A binder for this site on a bacterial B12-binding domain-containing protein faces two kinds of chemistry at once. A loop of prolines, glycine and leucine offers a largely nonpolar surface, while the nearby helices and strand mix acidic, basic and aromatic side chains. The problem is to cover the oily parts without stranding the charges.

The target sequence: MSQERIKVLLAKKKIDVHGRGTKLIARELRDAGMEVVYFRFGVVEEIAEAALQEDVDVVAVSIMTSGQMQVARELIPALKERGMTDVLVIMGGIIPEVDFEPLRELGVHRCFPPGLPGGVVADYIRENVGTATLA

The starting binder, a nanobody: QVQLVESGGGSVQAGGSLRLSCAASGVISAIYEMGWFRQAPGKQREFVAAILLKSGKTYYADSVKGRFTITRDNAKNTMYLQMDSLKPEDTAVYYCNAFVGGPAVPNKDYWGQGTQVTVSS

Co-folded model of the target and the binder:
């Protein structure tokens, strides 16, 4: 039996009280065979610390309000500082499409439009996790 | 670049059927997935259905499961949405979506201009 379970840190801001969508995604990723650590952060550095402690393959950030650019600008260097250069970084939620390309340039591999089911996200993760590198 | 053209929208009575088409052109070999979203007036755009081009896997919003079927004709580079047992709640502009991407290519979503579906009671 394979023991290659993909481990996902699914992060959202502590101050965002609307967690139903993020918990649904966590369940759908688990149903797809992934190990999911559901994480609430205050400051972005906490995401990188949790990612290292849990030795995750994927960092997925749920954006429900704003701050996606600030999160990416802080998260990507914080992951690199911790030697986590092979982690796949993705974002979902309410992200203006104008920010998709700038986010990709910062190191966010994909921004998912709102409402895509967790199975689609899981398949994307499987296809990309072994090949992602933070430059 | 990828261009998407929707067709097949219109007006039907509740219980009726429609079939939407989305013809893709341009750099279509880089399309990873295709799907349908819809937007009713005053509401946020919501997911309807998707198909992954590599595996052929399909996904549906709970509100349409069992009534809508997404398919793709690889030879025609066209995606279809068969909509059966239509309800007034299905009234919306339906948008075709394609995601282009992968590990070594720029990731981008493309959208069609939309096609109106109206279901009267």
């Amino acid at each position: 039996m394979s023991q290659e379970r993909i481990k996902v840190l699914l992060a959202k801001k502590k101050i965002d009280v609307h967690g139903r969508g993020t918990k649904l995604i966590a369940r759908e990723l688990r149903d797809a065979g992934m190990e999911v650590v559901y994480f609430r952060f205050g400051v972005v550095e906490e995401i990188a610390e949790a990612a290292l402690q849990e030795d995750v393959d994927v960092v997925a950030v749920s954006i429900m309000t704003s701050g996606q650019m600030q999160v990416a600008r802080e998260l990507i260097p914080a992951l690199k500082e911790r030697g986590m250069t092979d982690v796949l970084v993705i974002m979902g939620g309410i992200i203006p499409e104008v920010d998709f390309e700038p986010l990709r340039e910062l190191g966010v591999h994909r921004c998912f439009p709102p409402g895509l089911p967790g199975g689609v996200v899981a398949d994307y993760i499987r296809e990309n996790v072994g090949t992602a590198t933070l430059a | 670049q990828v261009q998407l053209v929707e067709s097949g929208g219109g007006s039907v009575q509740a219980g009726g059927s429609l079939r939407l088409s989305c013809a893709a052109s341009g750099v279509i070999s880089a399309i990873y997935e295709m799907g349908w979203f819809r937007q009713a007036p005053g509401k946020q755009r919501e997911f309807v259905a998707a198909i992954l081009l590599k595996s052929g896997k399909t996904y549906y919003a709970d509100s349409v499961k069992g009534r809508f079927t997404i398919t793709r004709d690889n030879a025609k580079n066209t995606m279809y949405l068969q909509m059966d047992s239509l309800k007034p709640e299905d009234t919306a502009v339906y948008y075709c979506n394609a995601f282009v991407g992968g590990p070594a290519v720029p990731n981008k979503d493309y959208w069609g201009q939309g096609t109106q579906v109206t279901v009267s009671s």

Numbering runs sequentially along each chain, with no antibody scheme. All structures and binding changes here come from a computational model judging predicted interfaces, not from measurements. Each mutant is built on the current lead, initially the starting nanobody.

Lysine 54 to phenylalanine and tyrosine 59 to proline on the binder: predicted binding far down. In the binder's CDR2 loop, Lys54 forms a salt bridge with target Glu127, while Tyr59 rests on target Pro117, Gly119 and Val120 and hydrogen-bonds to Asp123 and the Gly119 backbone. The mutant has no reliable docked position, and neither mutation can be blamed alone.

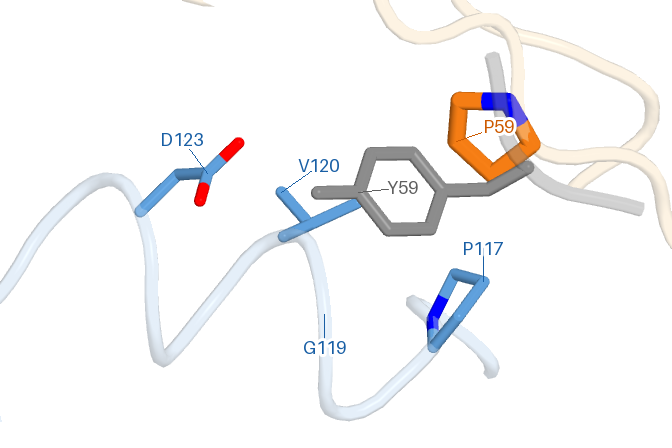
Tyrosine 59 to proline, with the old side chain gray, the new one orange, and target Pro117, Gly119, Val120 and Asp123 blue. Only one of the repeated predictions is pictured each time, with dashes for its possible hydrogen bonds; only those that persist from model to model count as bonds in the text.

The short version for glycine 101 to glutamine: better predicted binding. This CDR3 glycine has no consistent contact, whereas glutamine lies against target Tyr124 and hydrogen-bonds to it and Asn128. Binder Tyr32 also gains a hydrogen bond to target Glu127, which binder Lys54 releases. The amide, both donor and acceptor, probably suits this polar spot. This mutant becomes the current lead.

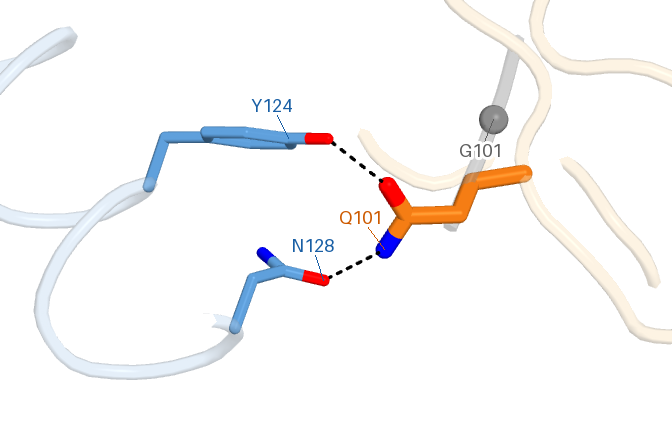
Glycine 101 to glutamine, beside target Tyr124 and Asn128.

Modelled binding after lysine 57 to tryptophan and aspartate 109 to valine is weaker. In CDR2, tryptophan trades a salt bridge with target Asp123 for simple packing. In CDR3, valine settles against target Glu97 and Phe100, which aspartate only grazes. Despite new CDR3 contacts, the binder's framework suffers: Phe37 leaves target Pro113 and Leu116, and Arg45 loses its bridge to target Glu97. Either mutation could be responsible.

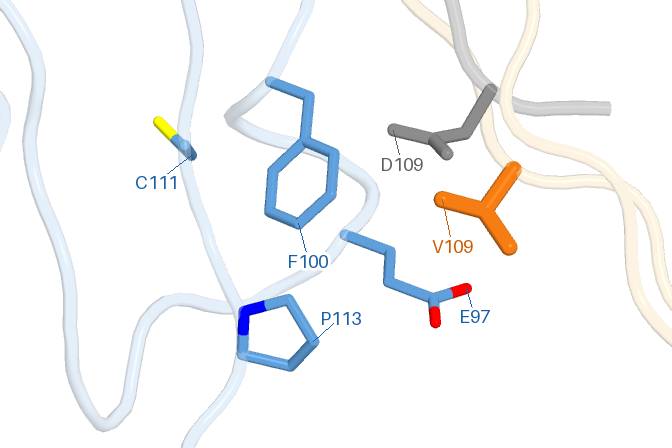
Aspartate 109 to valine, near target Glu97, Phe100, Cys111 and Pro113.

If the binder takes on glutamine 101 to phenylalanine, its engagement is predicted to be badly impaired. The ring touches target His109 and Asn128 but cannot reproduce the hydrogen bonds to Tyr124 and Asn128, suggesting that filling this space is not enough.

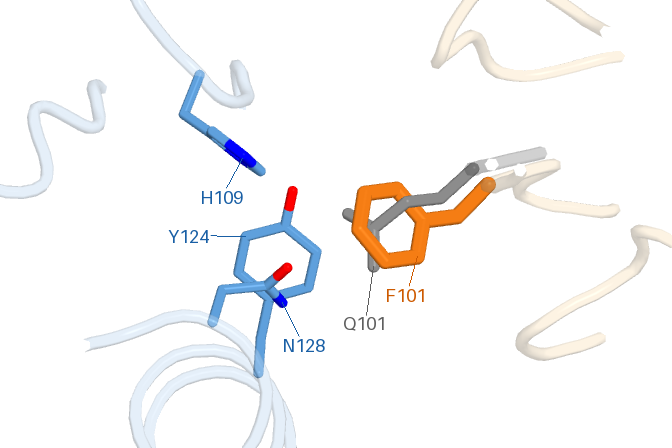
Glutamine 101 to phenylalanine, with target His109, Tyr124 and Asn128.

With leucine 52 to histidine and asparagine 107 to lysine in place, computed binding is about the same as for the current lead. In CDR2, histidine exchanges packing against target Asp123 for a hydrogen bond to Glu127. In CDR3, lysine keeps asparagine's hydrogen bonds to target Arg104 and His109. Binder Tyr59 loses some contact, so gains and losses may cancel. Neither mutation is kept.

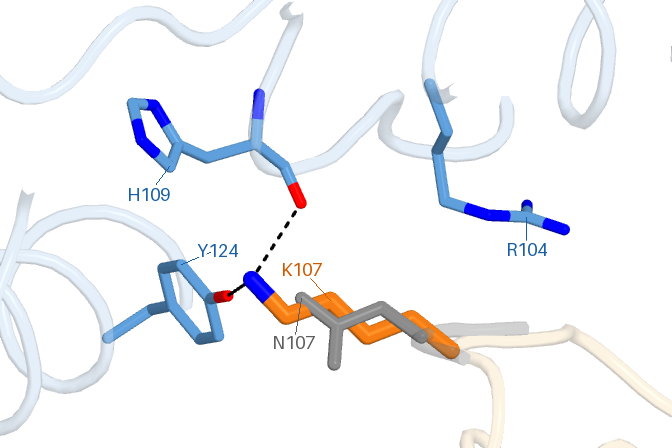
Asparagine 107 to lysine, with target Arg104, His109 and Tyr124.

Leucine 52 to isoleucine on the binder: predicted binding up. Isoleucine branches closer to the backbone and only brushes target Asp123, where leucine packs. Binder Lys54 regains its bridge to target Glu127, and binder Tyr32 moves its hydrogen bond to the target's Asp123 backbone, though binder Gln101 lets go of target Tyr124. The benefit may therefore be indirect. This is now the current lead.

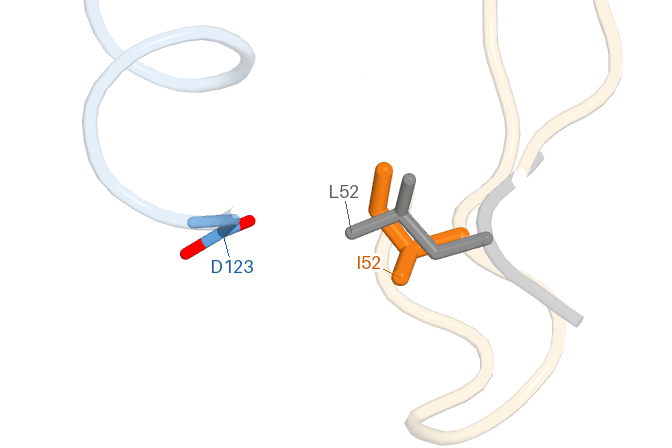
Leucine 52 to isoleucine, beside target Asp123.

The short version for aspartate 109 to tyrosine: much worse predicted binding. Tyrosine keeps aspartate's contact with target Pro113, reaches Phe100 and hydrogen-bonds to Arg110. However, binder Phe37 and Arg45 lose hold of target Pro113 and Glu97, respectively. The ring may win its contacts by unsettling the framework's fit.

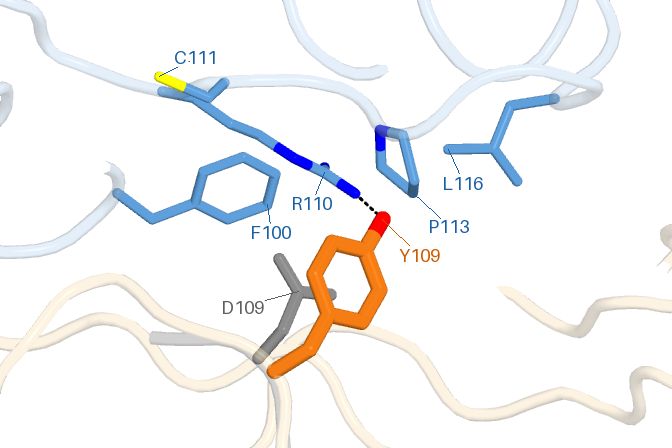
Aspartate 109 to tyrosine, near target Phe100, Arg110 and Pro113.

Computed binding after phenylalanine 99 to proline is far weaker. This CDR3 ring lies against target Arg110 and Tyr124, while proline reaches only Arg110. Binder Phe37 and Trp111 also lose contacts with the target's nonpolar loop. Both the missing aromatic surface and proline's constrained backbone could contribute.

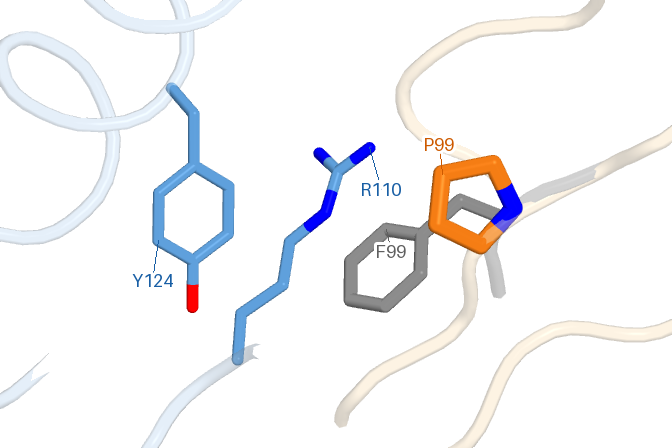
Phenylalanine 99 to proline, with target Arg110 and Tyr124.

If the binder takes on tyrosine 32 to glutamine and leucine 53 to isoleucine, its engagement is expected to be enhanced. In CDR1, glutamine gives up tyrosine's contacts with target Asp123, Tyr124 and Glu127, and CDR2 position 53 has no lasting contact before or after. Binder Gln101 recovers its hydrogen bond to target Tyr124, but the contacts do not clearly explain the gain. Both mutations join the current lead.

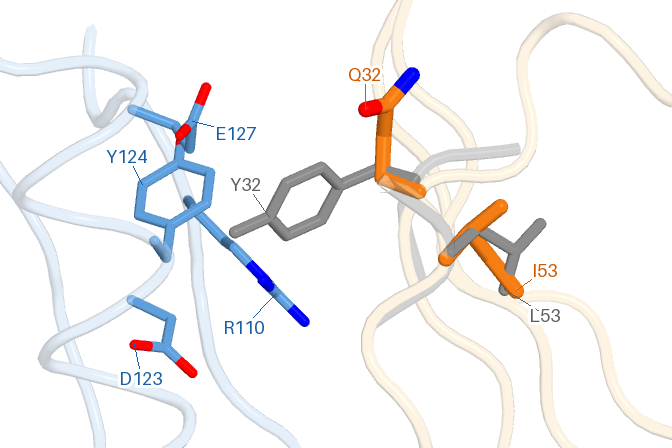
Tyrosine 32 to glutamine and leucine 53 to isoleucine, with target Arg110, Asp123, Tyr124 and Glu127.

With phenylalanine 99 to tyrosine and asparagine 107 to leucine in place, modelled binding is much weaker than for the current lead. Tyrosine still meets target Arg110 and Tyr124, while leucine gives up the hydrogen bond to the target's His109 backbone and engages Arg104. Binder Gln101 loses its bond to target Tyr124. The added hydroxyl, the missing amide or both may be costly.

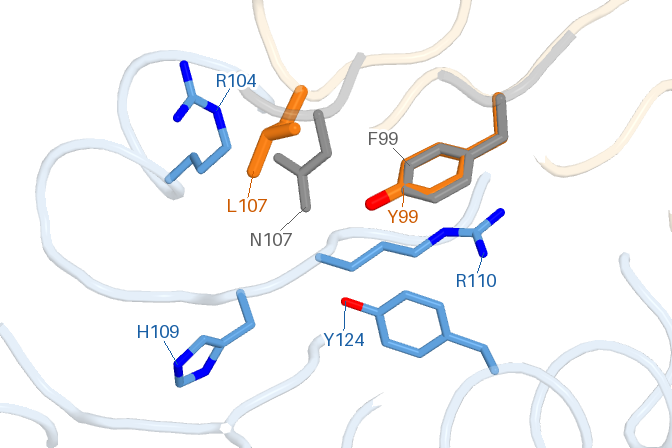
Phenylalanine 99 to tyrosine and asparagine 107 to leucine, with target Arg104, His109, Arg110 and Tyr124.

Lysine 54 to arginine and asparagine 107 to proline on the binder: predicted binding flat. Arginine preserves the bridge to target Glu127 and adds packing there. Proline leans on target Arg104 instead of bonding to His109, and binder Arg45 loses its salt bridge. The trades seem to balance, and the current lead stays.

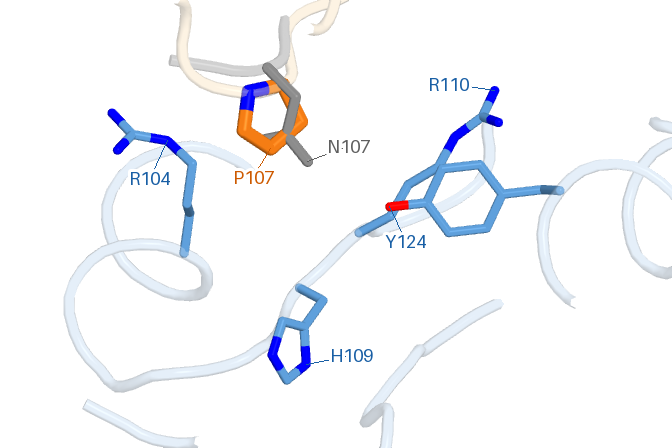
Asparagine 107 to proline, near target Arg104, His109, Arg110 and Tyr124.

The short version for phenylalanine 99 to glycine: far worse binding is expected. Without a side chain, the position loses target Tyr124 and scarcely reaches Arg110. Binder Lys54 and Gln101 also lose their links to target Glu127 and Asn128. Flexible glycine and rigid proline both fare badly, which points to the aromatic ring itself.

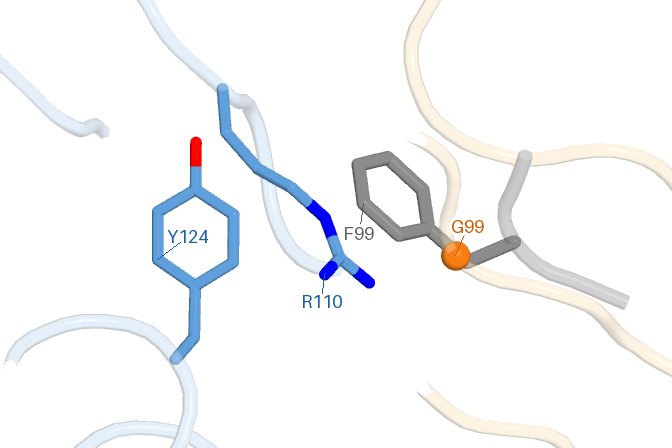
Phenylalanine 99 to glycine, beside target Arg110 and Tyr124.

Predicted binding after asparagine 107 to phenylalanine is weaker. The ring spreads across target Phe100, Arg104, His109, Arg110 and Cys111 but forfeits the hydrogen bond to the His109 backbone. Since the mutant with proline here tolerates that loss, bulk in a largely polar neighborhood is the likelier problem.

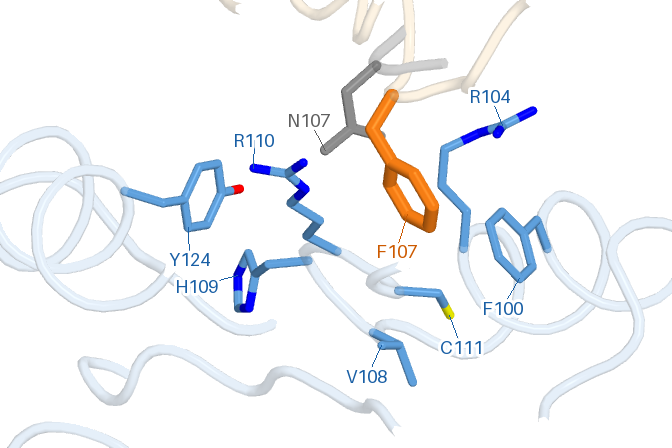
Asparagine 107 to phenylalanine, among target Phe100, Arg104, His109, Arg110 and Cys111.

If the binder takes on alanine 50 to lysine and tyrosine 59 to asparagine, its modelled engagement is severely impaired. In CDR2, a long charged chain replaces an alanine that just skims target Val120, and the ring covering target Pro117, Gly119 and Val120 disappears. No trustworthy bound arrangement emerges, and the two effects cannot be separated.

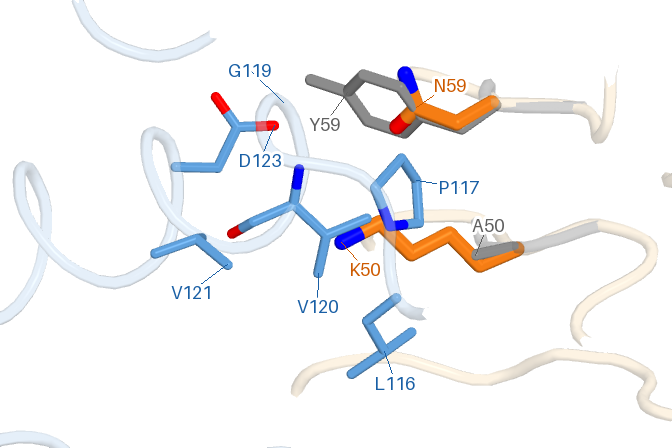
Alanine 50 to lysine and tyrosine 59 to asparagine, overlaid on the earlier design's pose near target Pro117, Gly119, Val120 and Asp123.

With tyrosine 59 to proline alone in place, computed binding is far weaker than for the current lead. Proline still touches target Pro117 and Val120, but loses Gly119 and the hydrogen bond to Asp123. Reduced coverage or backbone strain could explain the drop.

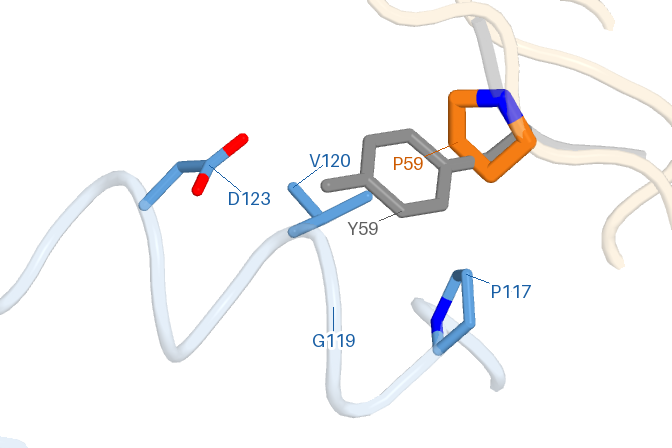
Tyrosine 59 to proline, near target Pro117, Gly119, Val120 and Asp123.

Tyrosine 59 to phenylalanine on the binder: predicted binding flat, so tyrosine stays. Removing the hydroxyl removes the hydrogen bonds, yet the ring still covers target Pro117, Gly119 and Val120. That packing appears to be this position's main contribution.

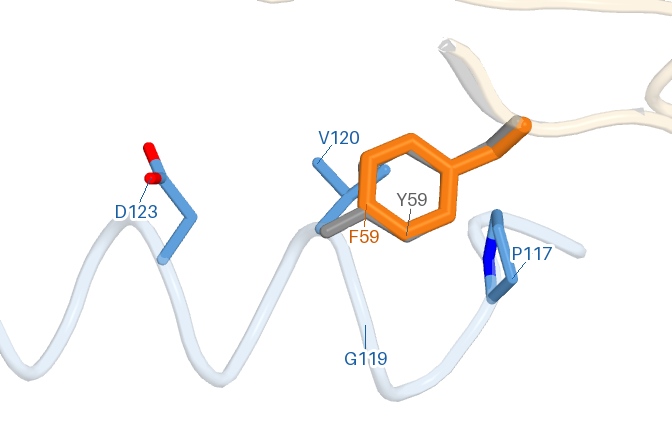
Tyrosine 59 to phenylalanine, near target Pro117, Gly119, Val120 and Asp123.

The best design carries tyrosine 32 to glutamine, leucine 52 to isoleucine, leucine 53 to isoleucine and glycine 101 to glutamine. It has a confidently modelled interface and is predicted to bind far better than the start.

Its sequence: QVQLVESGGGSVQAGGSLRLSCAASGVISAIQEMGWFRQAPGKQREFVAAIIIKSGKTYYADSVKGRFTITRDNAKNTMYLQMDSLKPEDTAVYYCNAFVQGPAVPNKDYWGQGTQVTVSS

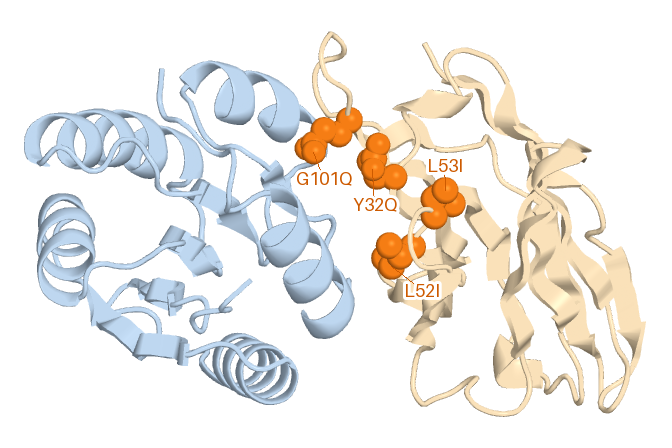
The final complex, with the target pale blue, the binder pale orange and the mutated side chains as orange spheres.

The predictions favor two aromatic anchors on the binder: tyrosine or phenylalanine at 59, over target Pro117, Gly119 and Val120, and phenylalanine at 99, against target Arg110 and Tyr124. They also favor glutamine at 101, hydrogen-bonding to target Tyr124 and Asn128, and isoleucine at 52, which ends up against target Val120. Binder Gln32 and Ile53 are supported only as a pair. Around these, binder Phe37, Phe47 and Trp111 cover the nonpolar loop, while binder Glu33, Arg45 and Lys54 pair with target Arg110, Glu97 and Glu127, respectively.

The predictions disfavor removing either anchor ring, or adding new rings at binder positions 101, 107 and 109, where the smaller polar side chains fare better even when a ring touches more of the target.